The target is an RNA polymerase sigma-70 factor of the ECF subfamily from Actinoplanes, or possibly one domain of it. The binder is an 86-residue helical minibinder.

Target sequence: MTSEEHFRRLHDAAYTDLMRFVRRRVPDDEVDDIVSTVFMIAWRRLGELPGDAVPWLFGVARNVMAAQSRTRNRHAVVDVRMVSDDRAPGVVARIDLVRAWWTLSAADHEVLALVAFDGLTDTQAATVLGCRPTTYRMRLSRARRRLRDAMSQPAPRPAPSWSPA

Starting design: MSREAIEVVIEAIRRYLERDYPELSEETDDFIERLEDAAETNKSNLAILLVFLLSGDPKAYEAVREALRENGIDPEEFFREVAEEL

Co-folded model of the target and the binder:
């Protein structure tokens, strides 16, 4: 199989998954440039591709997005800061669920997103992060526990507001 | 989380996103596909996705609660089960 045939098969097999992976992490107007850069890198390093190339490509994309974020002084992962606010009393318990995701760090978000949003196995996600699967599983377990704990506790906020009439 | 409750919730989310974000149809389809896949393969991943969506969208949260109540399912019990699946 020629290098051109190998690259074409890789591109056809991985393009949609890579596009979705990148689109979830950067503004729409940056997606095409990042995807093109990733495939250019893959072409130059075609002889180094593992048998399961998609997680490898995601790892390359992660590095490209991090470099562009640093250049533009932007976060590589969308990190929406939640503004704490006091609502009607019935909302307090529901606020715990509503706020839980945003109490976690960007690192925890990344770990959770790889399995939940990108549908990767633990081994594939570890490839993306450049770590061992056991390291990824430990980080995933801790991120899940922190998310569970955030759901079990009231959001950080001022003392409960209630009107003594 | 029962299969019935999960189906009710996914449908409620789909209807909400299609109604309130009609311009994001591809994103909606992708997210619903993720929910459906997680529901079949990994309830922990399903819980993560649900917490993500509902954790910053009060309208999505209320749409899900209403759908559960309309189907005779206690929303607070369902959300407790979501936490247990994490």
């Amino acid at each position: 199989m020629t290098s051109e045939e190998h690259f074409r098969r890789l591109h056809d097999a991985a393009y949609t998954d890579l596009m979705r992976f990148v689109r979830r992490r950067v503004p729409d107007d940056e997606v095409d440039d990042i995807v093109s850069t990733v495939f250019m890198i893959a072409w130059r390093r075609l002889g180094e591709l593992p048998g399961d190339a998609v997680p490898w490509l995601f790892g390359v994309a992660r590095n490209v997005m991090a470099a562009q974020s640093r250049t533009r002084n932007r976060h590589a992962v969308v990190d929406v800061r939640m503004v704490s606010d006091d609502r009607a009393p019935g909302v307090v318990a529901r606020i715990d669920l509503v706020r839980a995701w945003w109490t976690l760090s960007a690192a925890d978000h990344e770990v959770l997103a790889l399995v939940a949003f990108d549908g990767l196995t633990d081994t594939q996600a570890a490839t993306v992060l450049g770590c061992r699967p056991t390291t990824y599983r430990m980080r995933l377990s801790r991120a899940r526990r922190r998310l569970r704990d955030a759901m079990s506790q009231p959001a950080p906020r001022p003392a409960p507001s209630w009107s003594p009439a | 989380m029962s299969r019935e409750a999960i189906e009710v919730v996914i449908e409620a989310i789909r209807r909400y996103l299609e109604r309130d974000y009609p311009e994001l149809s591809e994103e909606t389809d992708d997210f619903i596909e993720r929910l459906e896949d997680a529901a079949e393969t990994n309830k922990s991943n399903l819980a993560i996705l649900l917490v993500f969506l509902l954790s910053g969208d009060p309208k999505a949260y209320e749409a899900v609660r209403e759908a559960l109540r309309e189907n005779g399912i206690d929303p607070e019990e369902f959300f407790r089960e979501v936490a247990e699946e994490l």

The site combines nonpolar helical surface (L97, V98, W101, L112, A116, F117, L147, M151), several arginines (R20, R23, R24, R144, R148) and a loop around M82. Structures and outcomes here all come from modeling, and none has been measured. Each variant is made from the current lead, initially the starting design, and compared with it.

## Position 55

What does S55A do in binder helix 3?

Prediction: The variant ranks far lower. S55 hydrogen-bonds to the target backbone at L97 and W101. Alanine still rests against that helix but has no hydroxyl, which suggests that nonpolar contact cannot replace those bonds.

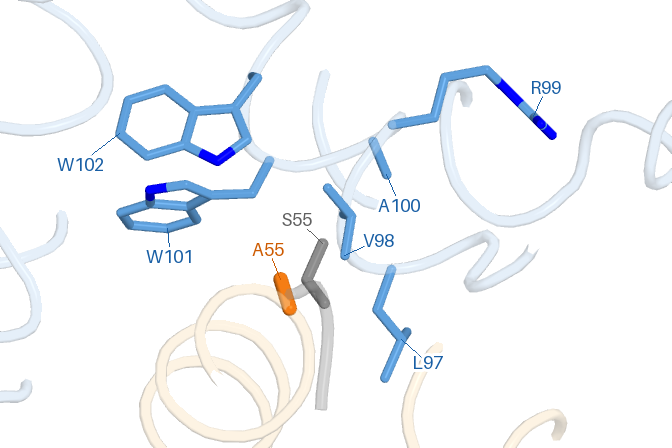
S55A near target L97, V98 and W101, with the old side chain gray, the new one orange and target residues blue. These views use one predicted model apiece and draw its polar contacts as dashes; the text follows the consensus of the predictions, so the two can differ.

## Position 53

How does L53G, also in helix 3, compare?

Prediction: By the model, it is much less likely to bind. Neither residue keeps contact with the target, yet binder S55 loses its bond to target L97. The cause is probably indirect, and the contacts leave it unclear.

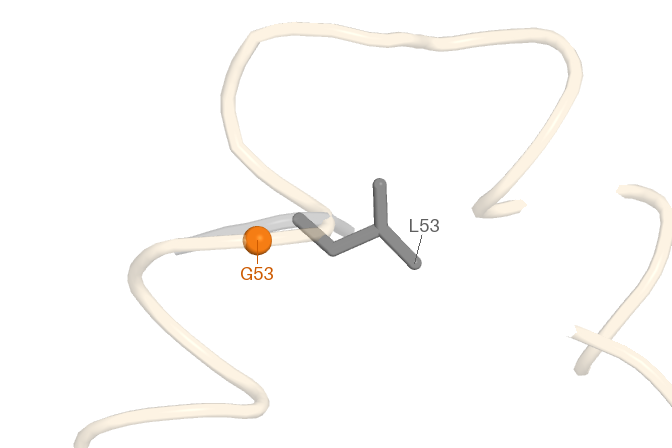
L53G, with no target residue near enough to draw.

## Position 51

What follows from V51T in helix 3?

Prediction: It ranks lower. V51 sits against target L97, L147 and M151. Threonine has a similar shape but loses L97, and the binder moves, breaking the S55 bond to that residue. A hydroxyl seems poorly suited to this greasy patch.

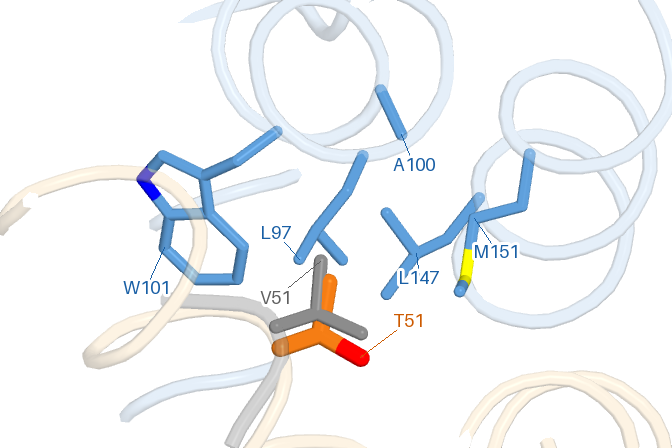
V51T among target L97, L147 and M151.

## Positions 31, 33, 61 and 82

How does F31I/E33Y/Y61Q/V82N fare?

Prediction: This combination ranks far lower. In helix 2, Y33 gives up a salt bridge to target R20, and I31 loses a faint contact with F117. Q61 in helix 4 keeps target L97 but loses R94, while N82 in helix 5 still only grazes M151. The binder also repositions, and no single mutation can be blamed.

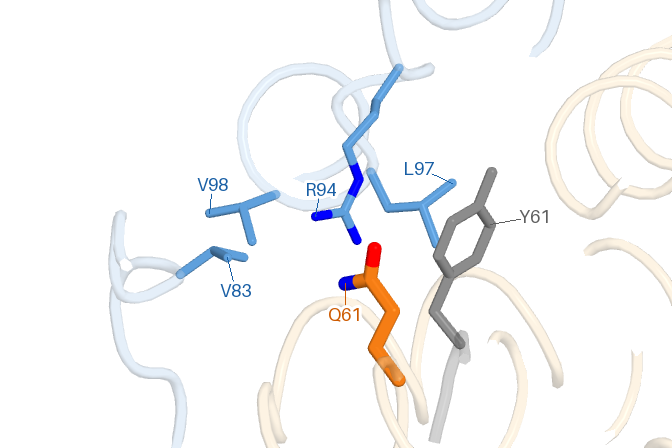
Y61Q beside target R94 and L97.

## Positions 27, 30, 31 and 65

What about E27D/D30N/F31I/R65K?

Prediction: The model finds it less likely to bind. In helix 2, D27 gains a salt bridge to target R23, N30 loses one to R24, and I31 meets V83. K65 in helix 4 withdraws from the like charge of target R94. The binder settles differently and its S55 loses the L97 bond, perhaps outweighing the gains.

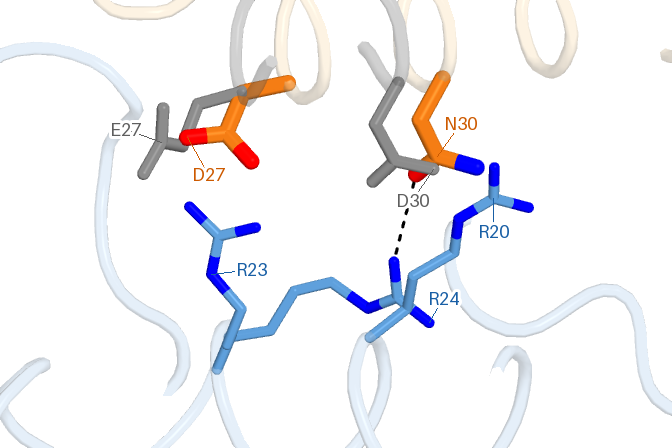
D30N and E27D facing target R20, R23 and R24.

## Position 56

What happens with G56Q in helix 3?

Prediction: The variant ranks higher and becomes the current lead. Glycine only brushes target V98 and W102, whereas glutamine lies against W102. The added side chain plausibly fills unused space at the interface edge.

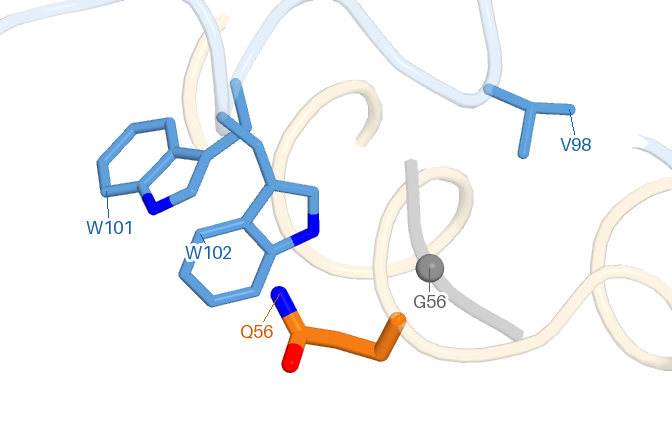
G56Q near target V98, W101 and W102.

## Position 49

How does L49M in helix 3 compare?

Prediction: Binding is much less likely, by the model. Both side chains cover target A116 and F117, though binder Y61 loses touch with target V98. Branched leucine may fit more snugly than flexible methionine, but the contacts do not explain so large a drop.

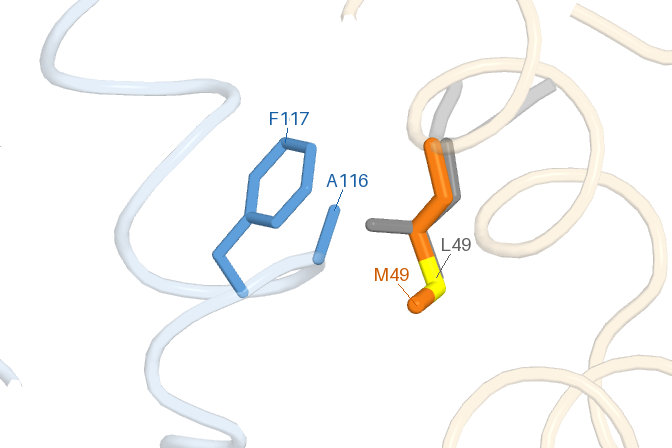
L49M against target A116 and F117.

## Position 30

What does D30Y do in helix 2?

Prediction: The ranking is about the same, and the lead stands. In this lead, D30 only skims target R20. Tyrosine leans on R20 and hydrogen-bonds to the F117 backbone, while binder R34 gains a bond to the A116 backbone. These additions bring no clear benefit.

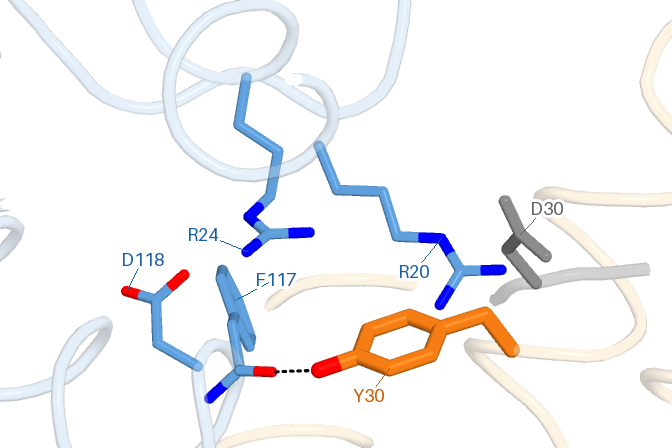
D30Y among target R20, R24, F117 and D118.

## Position 42

What is the effect of N42D, in the loop before helix 3?

Prediction: It is about as likely to bind, by the model, and is not kept. Neither residue engages the target consistently, so the new charge apparently finds no partner.

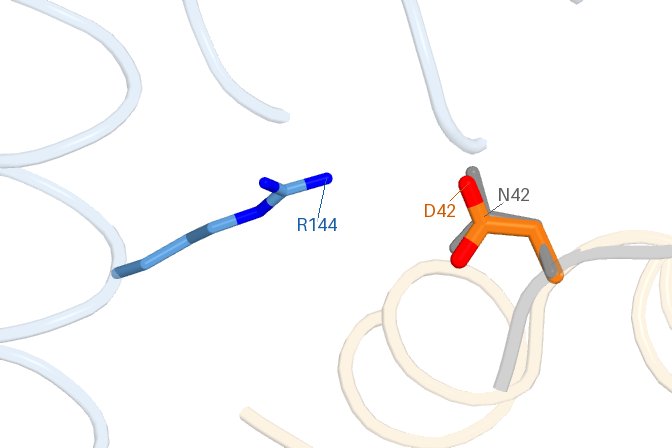
N42D with target R144.

## Position 59

How does the charge reversal K59E in helix 4 fare?

Prediction: It ranks far lower. Lysine has no lasting target contact, and glutamate forms a salt bridge with target R87. However, binder S55 loses a backbone hydrogen bond to target W102, and binder Y61 loses V98. The new pairing may come at the expense of the fit nearby.

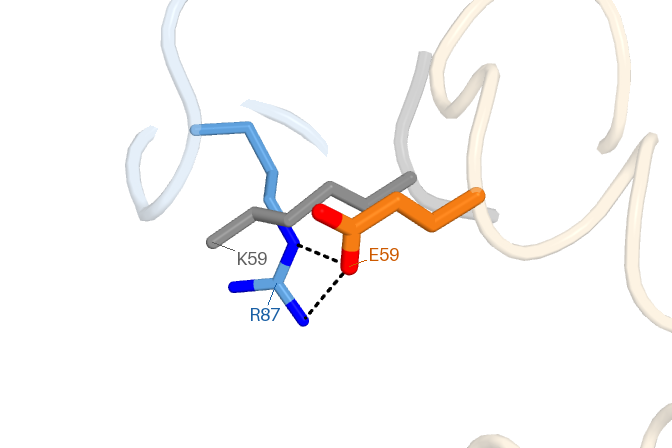
K59E and target R87.

## Positions 21, 30, 44 and 53

What comes of Y21K/D30Y/S44A/L53G?

Prediction: This variant is more likely to bind, by the model, and all its mutations enter the current lead. Y30 meets target R20 and F117 and bonds to the F117 backbone. The loop residue K21 and G53 come lightly against target S84 and M82, respectively, while A44 grazes R144 as serine did. Binder V51 also gains target W101.

No mutation can take the credit. D30Y alone changed little, and L53G alone ranked far lower in the starting design, so their effects appear to depend on context.

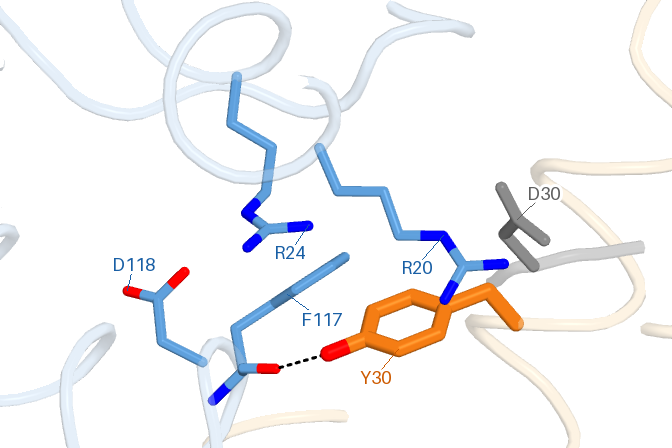
D30Y, one mutation of this variant, with target R20, R24, F117 and D118.

## Position 82

What does V82F do in binder helix 5?

Prediction: The variant falls far below the lead. Phenylalanine makes fuller contact with target M151 than valine does, but binder I48 loses target R144 and binder F52 loses R81. The bulky ring may disturb how helix 3 is seated.

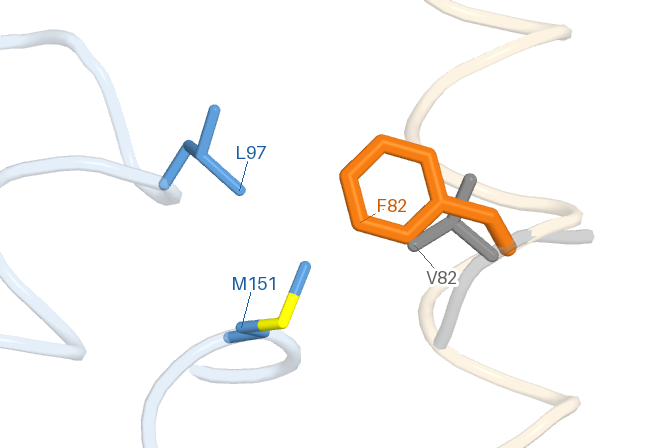
V82F near target L97 and M151.

## Positions 30, 31, 51 and 54

How does Y30I/F31L/V51M/L54Y compare?

Prediction: It is far less likely to bind, by the model. In the lead, Y30 and F31 flank target F117, V51 nestles among L97, W101, L147 and M151, and L54 skims L97 and V98. The variant cannot be placed reliably, so its contacts are unknown. Removing rings from helix 2 and adding bulk to helix 3 could each contribute.

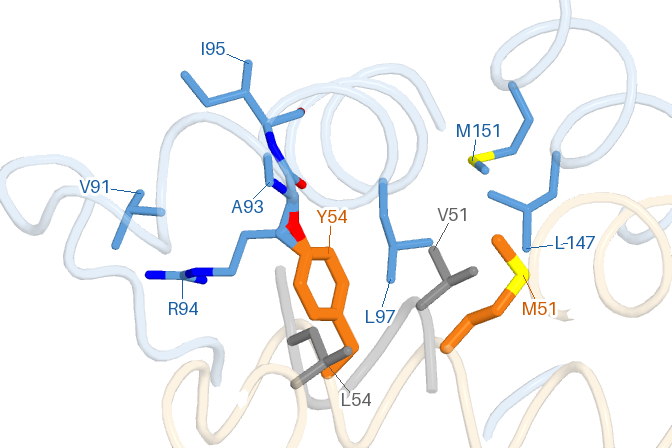
V51M and L54Y with target residues including L97, L147 and M151.

## Position 52

What happens with F52G in helix 3?

Prediction: It ranks higher and takes over as the current lead. F52 touches target V80, R81, M82, W101 and F117, whereas glycine only brushes the last two. Binder R34 trades a hydrogen bond to the target backbone at F117 for one at V115, and binder Y30 stops leaning on F117. Removing the ring may relieve crowding, though the contacts alone do not explain the gain.

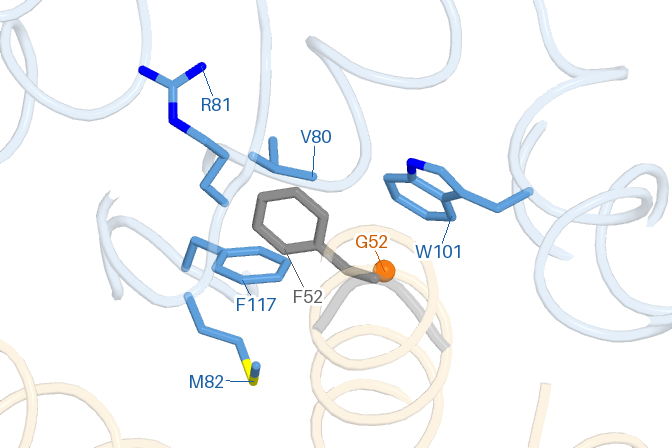
F52G amid target V80, R81, M82, W101 and F117.

## Position 56 again

How does Q56F fare?

Prediction: It ranks about level with the lead, so glutamine stays. Q56 now lies against target V80 and R81. Phenylalanine reaches V80, D85, R87 and W102, and its backbone bonds to that of D86. This edge seems to accept either side chain, without rewarding the wider contact.

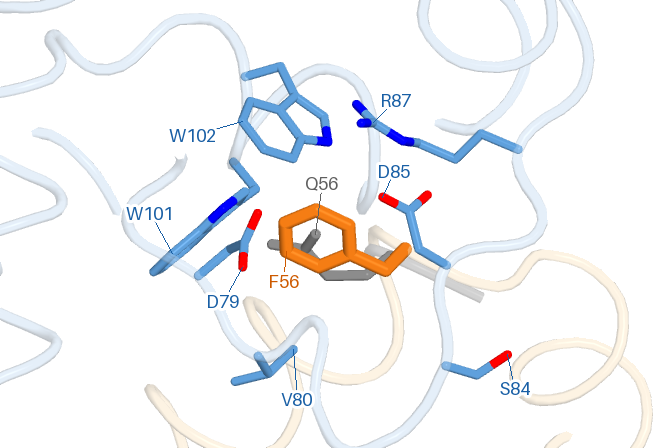
Q56F near target V80, D85, R87 and W102.

## Position 51 again

What follows from V51P?

Prediction: The model ranks it far lower. Proline keeps target L97 but loses W101, L147 and M151, and binder I48 loses target R144. Lacking a backbone NH, proline probably distorts helix 3. Like threonine, it covers less of this nonpolar patch than valine.

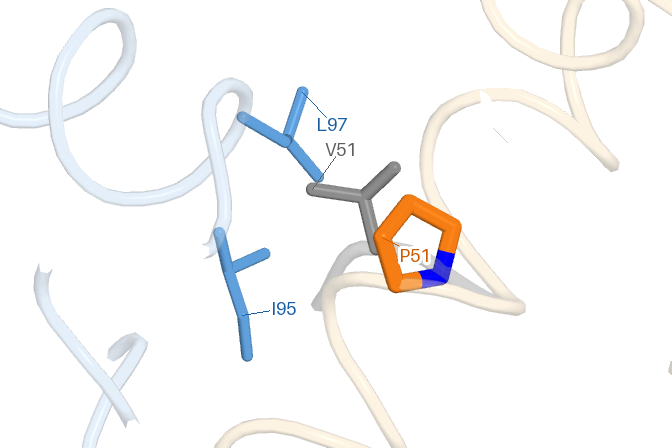
V51P near target I95 and L97, with the old binder overlaid on the new pose.

## What this target wants

The best design carries Y21K/D30Y/S44A/F52G/L53G/G56Q. It ranks far higher than the start, and its interface is modeled with confidence.

Final design: MSREAIEVVIEAIRRYLERDKPELSEETDYFIERLEDAAETNKANLAILLVGGLSQDPKAYEAVREALRENGIDPEEFFREVAEEL

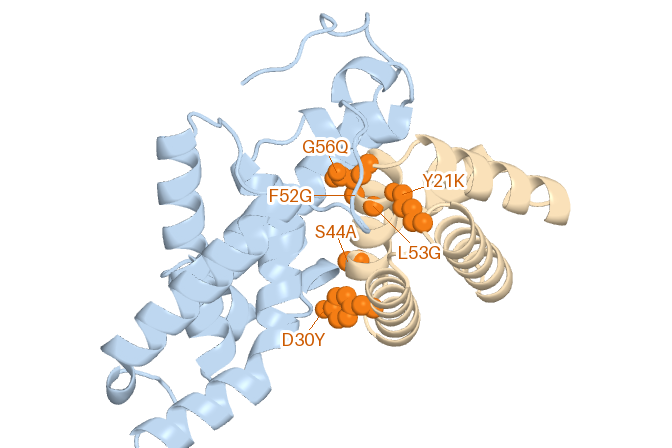
The final complex, with the target pale blue, the binder pale orange and side chains that differ from the start shown as orange spheres.

The predictions favor an interface centered on binder helix 3. They prefer valine at 51 for the target's L97, W101, L147 and M151, leucine at 49 against A116 and F117, and serine at 55 to hydrogen-bond to the L97 backbone. Glycine beats phenylalanine at 52 in the background tested. At 56, glutamine improves on glycine, and phenylalanine does about as well.

Around this center, binder I48 covers target L112 and A116, binder Y61 and F79 meet L97, and binder A83 and L86 meet M151 and L147. In helix 2, F31 rests on target F117, Y30 and R34 bond to the backbone from V115 to F117, and E27 pairs with R23. Most of these positions were never tested alone, so their needs are less certain.

The predictions argue against threonine or proline at 51, methionine at 49, losing the hydroxyl at 55, phenylalanine at 82 and glutamate at 59. Glycine at 53 succeeds only alongside other mutations. Added salt bridges or wider contacts at the rim are no guarantee of better predicted binding, especially when helix 3 loses contacts in exchange.